Side-chain swaps in a minibinder against hemerythrin

The target was hemerythrin from Candidatus Competibacteraceae.

Target sequence: MKEPTSVRTKDPSPTKKDFIEWSDTLSVGVQEIDDQHKGLAAMVNEMSEGIKGGWGKEARDEVLTRLVEYTKVHFATEESLMSISNYPAINTHKKQHEQLIDMVGAHIKKYDEDPNASNYDLLFFLKRWLVEHIMKDDKAMGEHLIKHSPMKKTGDSFFGRLKRLFGFGNKKMPAPAKA

Starting binder sequence: DEALVRVLNDIRRDLEAIARRAEADGSPATLRRAARELAGYLAQLVAIGEFVEASDDPRVQRAWRRVLRAVRRTMAAGVTEPLEERMARNHYGQ

In silico complex, binder last:
């Protein structure tokens, strides 16, 4: 193996060494889904850093639990939007989601049964699966949602939209009292 | 709008279950899990809210109000951090 060319000159420390680097090519055109995809990528990146840092079983279990919980909520979000918008390929898309959950569960069980099992296998599987799923299945879903829903592209941040929906920003209620 | 009502009712039941668990066990671990789960459902509700706003169906409006009530119940069960900060952390994995 060749010695690294990064000779520690004045090279700025790479700020883009995330295991999954987000780029606009991953966007599916629906802001709420893109935001959740960024959250998933960040959790996989956290897993990558934990594995590189030699995390113990308790730290691993905590991160994997959060990742699984978030993934399920994310899949539920997509499945709800597909159902509401009558997405024709909803059953195929849900099957992809079920397969991921099953595969992650099997890997966690295998790791618990074999302390020599490597978490790198799961890490690389998650990256490949997530990127491929976004680029194929979620983009197709996003195109459908854009065409067949009242969703608008706004300039509002996620928190701005949340505040309007639930009144967290103390804006006036959207429906003043009427007869 | 039948699908929208069904989706909203499913979310409401999930939120009510989260609230019950937090009410029964106010431990820090349980409250942190509840906060993560709630943040995920809030993200889902933001996405769905545009469908709700576009609907004239009173069943949708009733289901939506029940969901918001379940959100408030969950928060009252022990979520003490500002919701905006929790949403930011969960959105980006902490």
């Amino acid at each position: 193996m060749k010695e690294p060319t990064s000779v520690r000159t004045k090279d700025p420390s790479p700020t883009k060494k995330d295991f999954i680097e987000w780029s606009d090519t991953l966007s599916v055109g629906v802001q709420e889904i893109d935001d959740q995809h960024k959250g998933l990528a960040a959790m996989v990146n956290e897993m990558s850093e934990g594995i590189k840092g030699g995390w113990g079983k308790e730290a691993r279990d905590e991160v994997l639990t959060r990742l699984v919980e978030y993934t399920k909520v994310h899949f539920a979000t997509e499945e709800s939007l597909m159902s509401i918008s009558n997405y024709p390929a909803i059953n195929t898309h849900k099957k992809q989601h079920e397969q991921l959950i099953d595969m992650v569960g099997a890997h966690i069980k295998k790791y618990d049964e074999d302390p020599n099992a490597s978490n790198y296998d799961l890490l690389f599987f998650l990256k490949r699966w997530l990127v491929e799923h976004i680029m194929k299945d979620d983009k197709a879903m996003g195109e459908h949602l854009i065409k067949h829903s009242p969703m608008k592209k706004t300039g509002d941040s996620f928190f701005g939209r949340l505040k309007r929906l639930f009144g967290f920003g103390n804006k006036k209620m959207p429906a003043p009292a009427k007869a | 709008d039948e699908a929208l009502v069904r989706v909203l009712n499913d979310i409401r039941r999930d939120l009510e279950a989260i609230a019950r668990r937090a009410e029964a066990d106010g431990s820090p671990a349980t409250l942190r899990r509840a906060a993560r789960e709630l943040a995920g459902y809030l993200a889902q509700l933001v996405a769905i809210g545009e469908f709700v706003e576009a609907s004239d169906d009173p069943r949708v409006q009733r289901a939506w109000r029940r969901v918001l009530r379940a959100v408030r119940r969950t928060m009252a069960a022990g979520v003490t951090e500002p919701l905006e900060e929790r949403m930011a952390r969960n959105h980006y994995g902490q």

Every structure and binding outcome here was computed, and none was measured.

The first step was Phe51→Gln in binder helix 2, where the ring lay against the target's Ile84, Ser149, Pro150 and Met151. With this swap, binding was predicted to be poorer, and the starting design remained the parent, the best so far. The variant could not be placed reliably on the target, so loss of ring packing was only a plausible explanation.

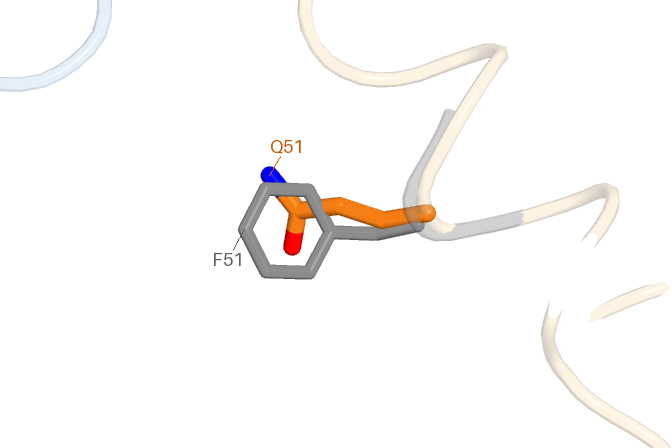
Phe51→Gln, with the old binder laid onto the new pose, in the close-up colours of gray for the old side chain, orange for the new and blue for target residues (none near enough to draw here). Here and below, any dashes link polar atoms that lie close in one sampled model; the text goes by what most predictions agree on, which may be fewer bonds.

Leu68→Lys + Tyr92→Phe changed a helix 3 leucine touching target Phe166 and a loop tyrosine grazing target Gly39 and Ala42. The variant was classed as strongly enhancing predicted affinity and became the parent. Lys68 still met Phe166, now joined by binder Trp64, while Phe92 had no lasting contact. The added aromatic packing may have helped, but neither swap could be credited alone.

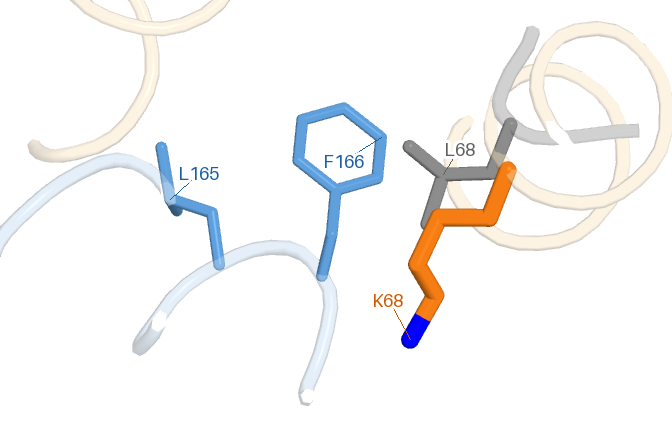
Leu68→Lys beside target Leu165 and Phe166.

In Phe51→Lys + Trp64→Ile, the phenylalanine had covered target Leu81, Ile84, Ser149 and Pro150, and the helix 3 tryptophan had covered target Leu165 and Phe166. Computed affinity came out far behind the parent's. Lys51 retained only Ile84, Ile64 made no consistent contact, and the binder shifted. Stripping large rings from two mostly nonpolar patches probably explained the drop.

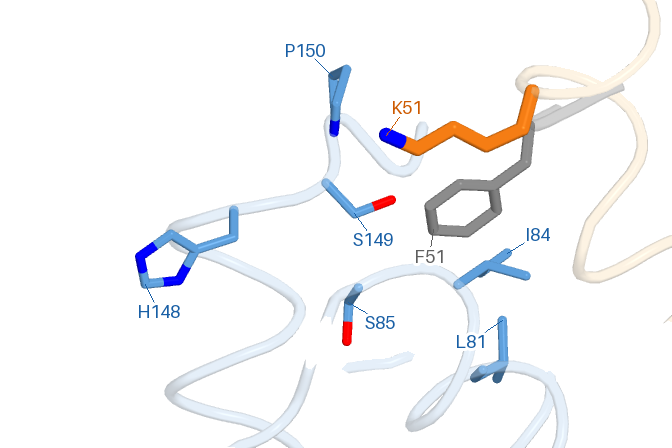
Phe51→Lys with target Leu81, Ile84, Ser149 and Pro150.

Phe51→Tyr + Val67→Ile altered the same phenylalanine and a helix 3 valine with no stable target partner. The model indicated a stronger interface, and both swaps were kept. Tyr51 rested on target Leu81, Ile84 and Pro150, while Ile67 just brushed target Phe166. An aromatic ring seemed to suit position 51, though either swap might have supplied the gain.

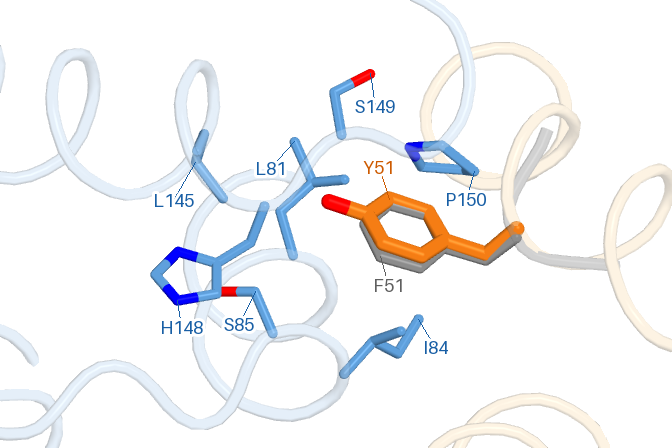
Phe51→Tyr among target Leu81, Ile84, Ser149 and Pro150.

Glu50→Ser removed a helix 2 carboxylate from a residue that touched target Met151 and formed a salt bridge with target Arg161, but sat near the target's negatively charged Glu32. Binding was expected to be comparable, and the parent stayed. Ser50 kept Met151 in a shifted pose. Losing an attraction and a repulsion together may have cancelled out.

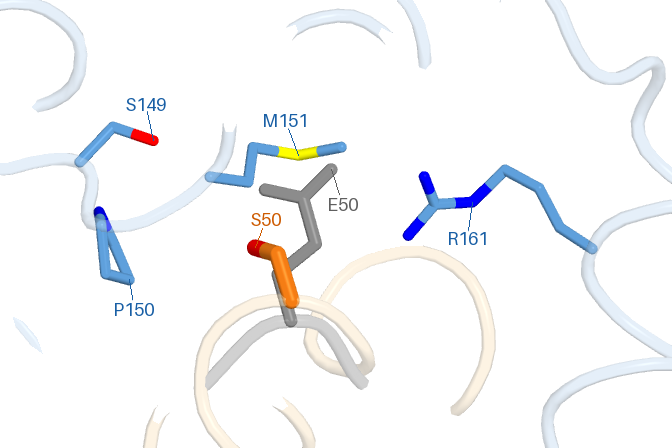
Glu50→Ser near target Pro150, Met151 and Arg161.

Arg6→Ser replaced a helix 1 residue that had no regular contact with the target. The variant was rated as preserving predicted affinity and was not adopted. Serine found no partner either, suggesting that this position contributed little to the interface.

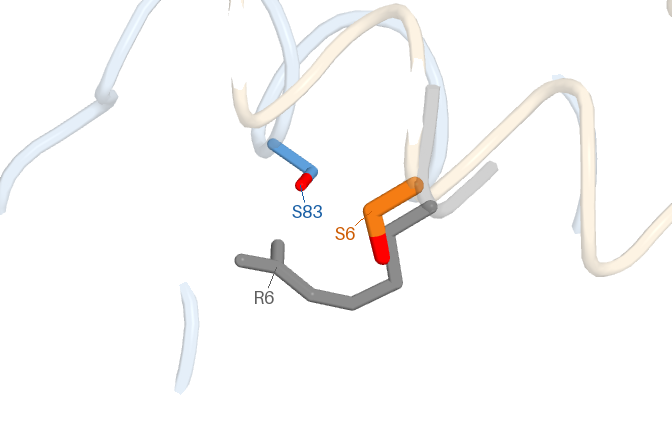
Arg6→Ser with target Ser83.

Ile48→Leu rearranged a helix 2 side chain seated on target Leu81 and Ile84. Set against the parent, its modelled affinity fell behind. Leucine only skimmed those residues and target Ser80, and binder Gln44 lost its hydrogen bond to Ser80. Since the two isomers are similarly hydrophobic, the position of the branch probably mattered.

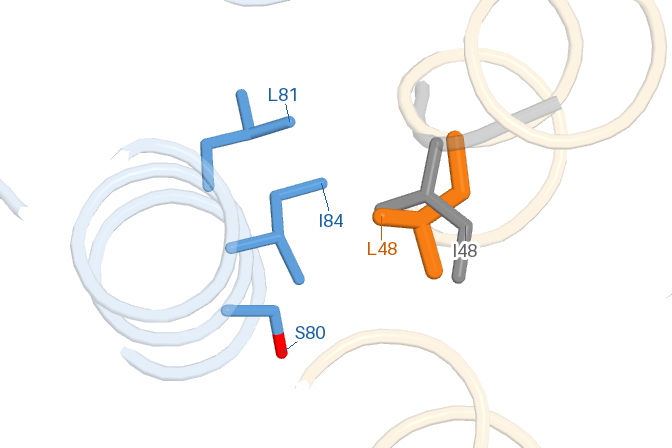
Ile48→Leu facing target Ser80, Leu81 and Ile84.

Glu50→Asp shortened the glutamate lying by target Met151, Arg161 and Glu32. According to the model this strengthened the interface, giving a new parent. Asp50 kept Met151 and the Arg161 salt bridge, reached target Pro150 and hydrogen-bonded to the backbone of target Lys152. Binder Tyr51 also gained target Ser149 and Met151, and binder Arg89 paired with target Glu62. The shorter acid apparently fitted this target loop more closely.

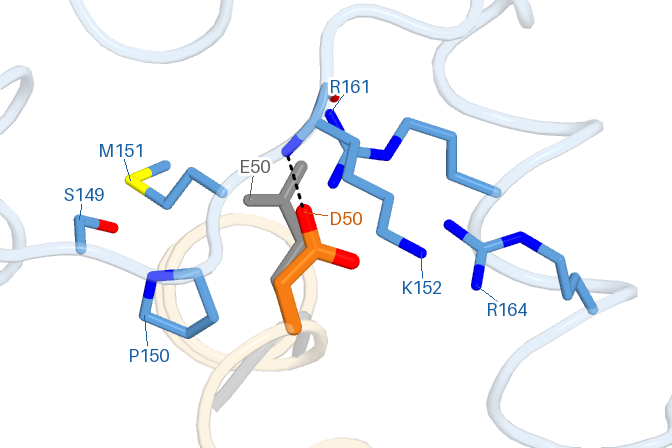
Glu50→Asp alongside target Pro150, Met151, Lys152 and Arg161.

Val46→Ile enlarged a helix 2 residue nestled against target Phe158, Arg161 and Leu162. With this change, poorer binding was predicted. Ile46 kept those neighbours and added target Leu165, but binder Arg86 and Arg89 lost their salt bridges to target Glu69 and Glu62. The extra bulk may have disturbed the fit farther along the interface.

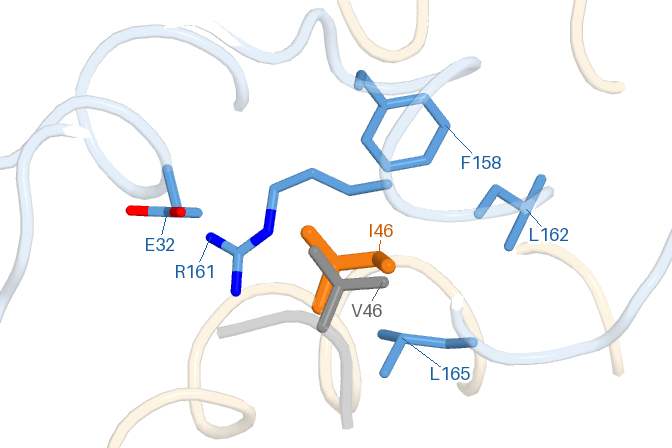
Val46→Ile amid target Phe158, Arg161, Leu162 and Leu165.

Ile48→Val + Phe92→Trp trimmed the isoleucine on target Leu81 and Ile84 and enlarged a loop ring that by now touched target Tyr70. The pair was labelled affinity-lowering in the prediction. Val48 lost Leu81 and binder Val71 left target Phe168, although Trp92 added target Val73. Reduced packing at position 48 would agree with the leucine result, but the tryptophan could also have contributed.

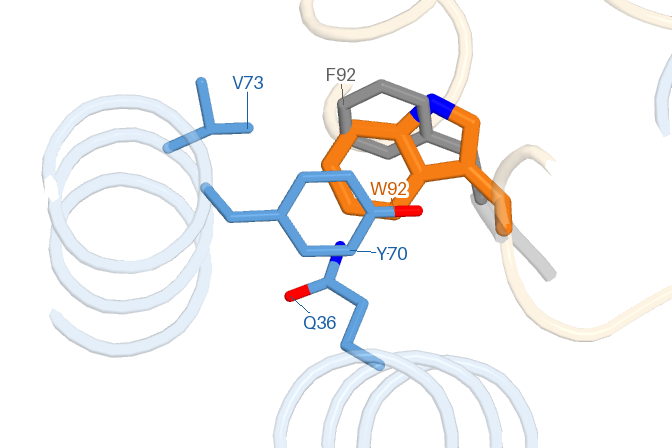
Phe92→Trp with target Gln36, Tyr70 and Val73.

Arg86→Tyr replaced a helix 4 arginine that formed a salt bridge with target Glu69. Its predicted affinity came out ahead, and it became the parent. Tyr86 hydrogen-bonded to the same glutamate, and binder Asn90 settled against target Arg66. A stiffer side chain may have held the polar contact while seating the helix better.

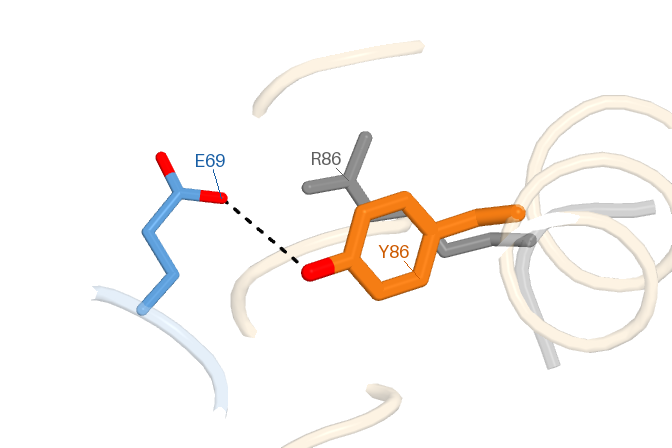
Arg86→Tyr opposite target Glu69.

His91→Ile changed a loop residue that lay on target Ala42 and Met43 and hydrogen-bonded to target Glu46. The model reported a weaker interface. Ile91 touched target Gly39 and Met43, but its side chain could not form that bond, and binder Arg89 and Asn90 lost packing against target Arg66. The histidine probably helped anchor this end of the binder.

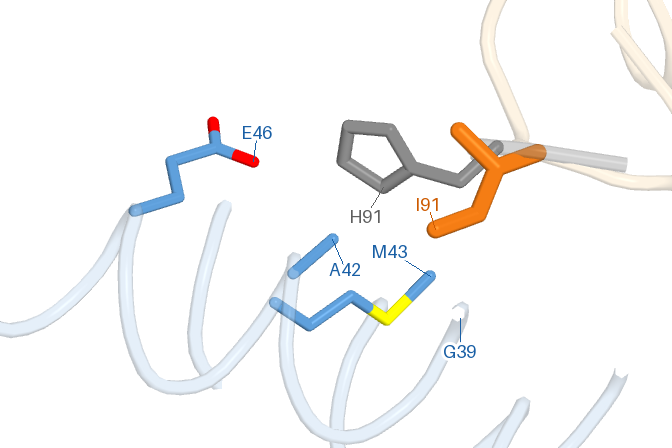
His91→Ile near target Gly39, Ala42, Met43 and Glu46.

Leu4→Phe + Gln94→Trp involved a helix 1 leucine on target Ile84 and the terminal glutamine, which grazed target Lys38 and Ala42. Binding was expected to be poorer with these swaps. Phe4 still met Ile84, and Trp94 made only glancing contacts. Binder Asp50 lost its bond to target Lys152, and binder Tyr51 left target Met151, so the added bulk may have unsettled the hold on that loop.

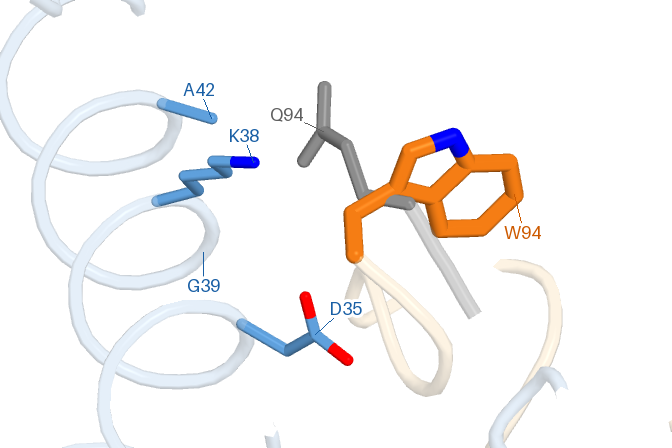
Gln94→Trp by target Asp35, Lys38, Gly39 and Ala42.

Ala47→Arg + His91→Asn exchanged a helix 2 alanine touching target Glu32 and the histidine bonded to target Glu46. The variant was classed as sharply lowering predicted affinity. Arg47 formed a salt bridge with Glu32 and reached target Leu81, but approached the positive target Arg161, while Asn91 held no contact. Binder Ile48 lost Leu81. Crowding, repulsion and the missing histidine could each have contributed.

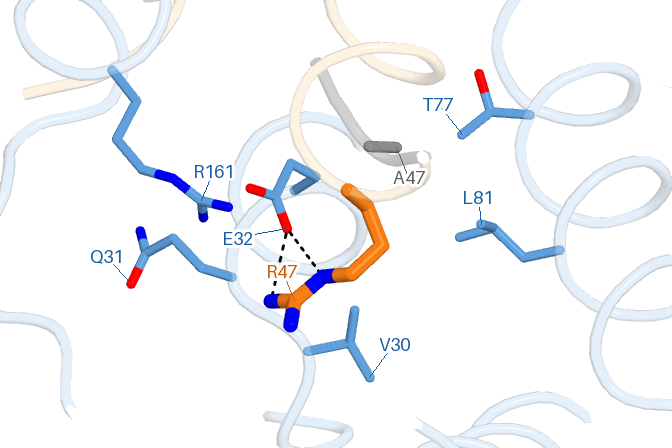
Ala47→Arg among target Glu32, Thr77, Leu81 and Arg161.

Ala47→Asn + Asn90→Ile changed that alanine and a helix 4 asparagine resting on target Met43 and Arg66. Computed affinity trailed the parent's by a wide margin. Asn47 touched target Glu32 and Leu81, and Ile90 met target Arg66 and Tyr70. Binder Ile48 again lost Leu81, and binder His91 lost target Met43 and Glu46. Position 47 seemed short of room, though both variants that enlarged it also disrupted contacts at position 91.

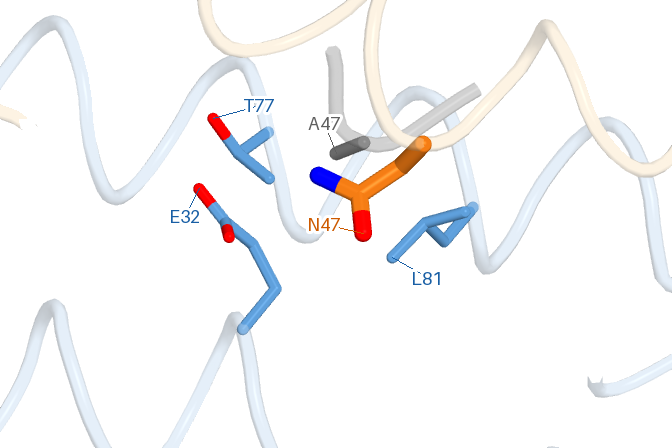
Ala47→Asn beside target Glu32, Thr77 and Leu81.

Ala43→Phe + Met87→Leu replaced a helix 2 alanine lightly touching target Gln36, Val73, Thr77 and Phe158, and a helix 4 methionine lying on target Phe158 and Phe159. The modelled interface weakened. Phe43 pressed against Val73 and Phe158, Leu87 kept only Phe159, and binder His91 lost its packing and hydrogen bond. The new ring may have crowded the binder's end, or leucine may have lacked methionine's reach.

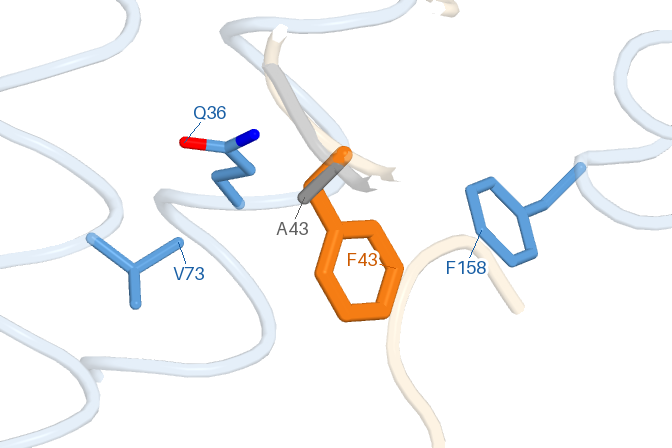
Ala43→Phe with target Gln36, Val73 and Phe158.

The best design overall carried Glu50→Asp + Phe51→Tyr + Val67→Ile + Leu68→Lys + Arg86→Tyr + Tyr92→Phe. It was predicted to bind far better than the start, with a confidently modelled interface.

Final binder sequence: DEALVRVLNDIRRDLEAIARRAEADGSPATLRRAARELAGYLAQLVAIGDYVEASDDPRVQRAWRRIKRAVRRTMAAGVTEPLEEYMARNHFGQ

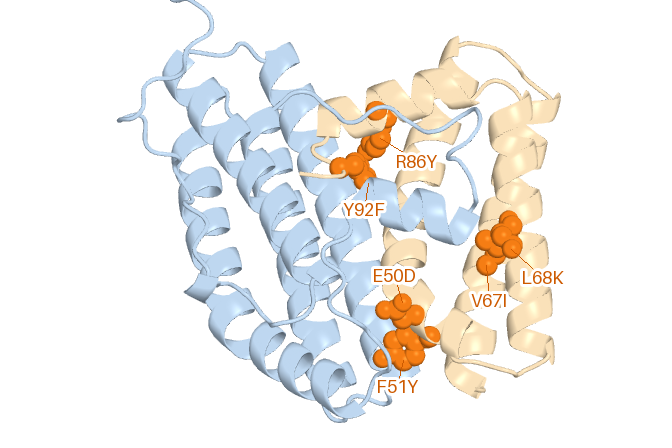
The whole final complex, with the target pale blue, the binder pale orange and side chains that differ from the start as orange spheres.

Against this target, the predictions favored a closely fitted helix 2. That meant valine at 46 against target Phe158 and Leu162, isoleucine at 48 on target Leu81 and Ile84, and probably a small residue at 47. Aspartate at 50 and an aromatic ring at 51 engaged the target loop from Ser149 to Lys152. Binder Trp64 and Lys68 covered target Phe166, and binder Met87 lay on target Phe158 and Phe159, though none of these was varied alone. Toward the binder's end, the predictions favored hydrogen-bonding rings, with Tyr86 facing target Glu69 and His91 facing target Glu46.

They disfavored losing the ring at 51, reshaping 48, enlarging 46 or 47, and displacing His91. Several variants gained a local contact while losing others and fell in predicted affinity, so a larger side chain had to be judged by its effect on the whole interface.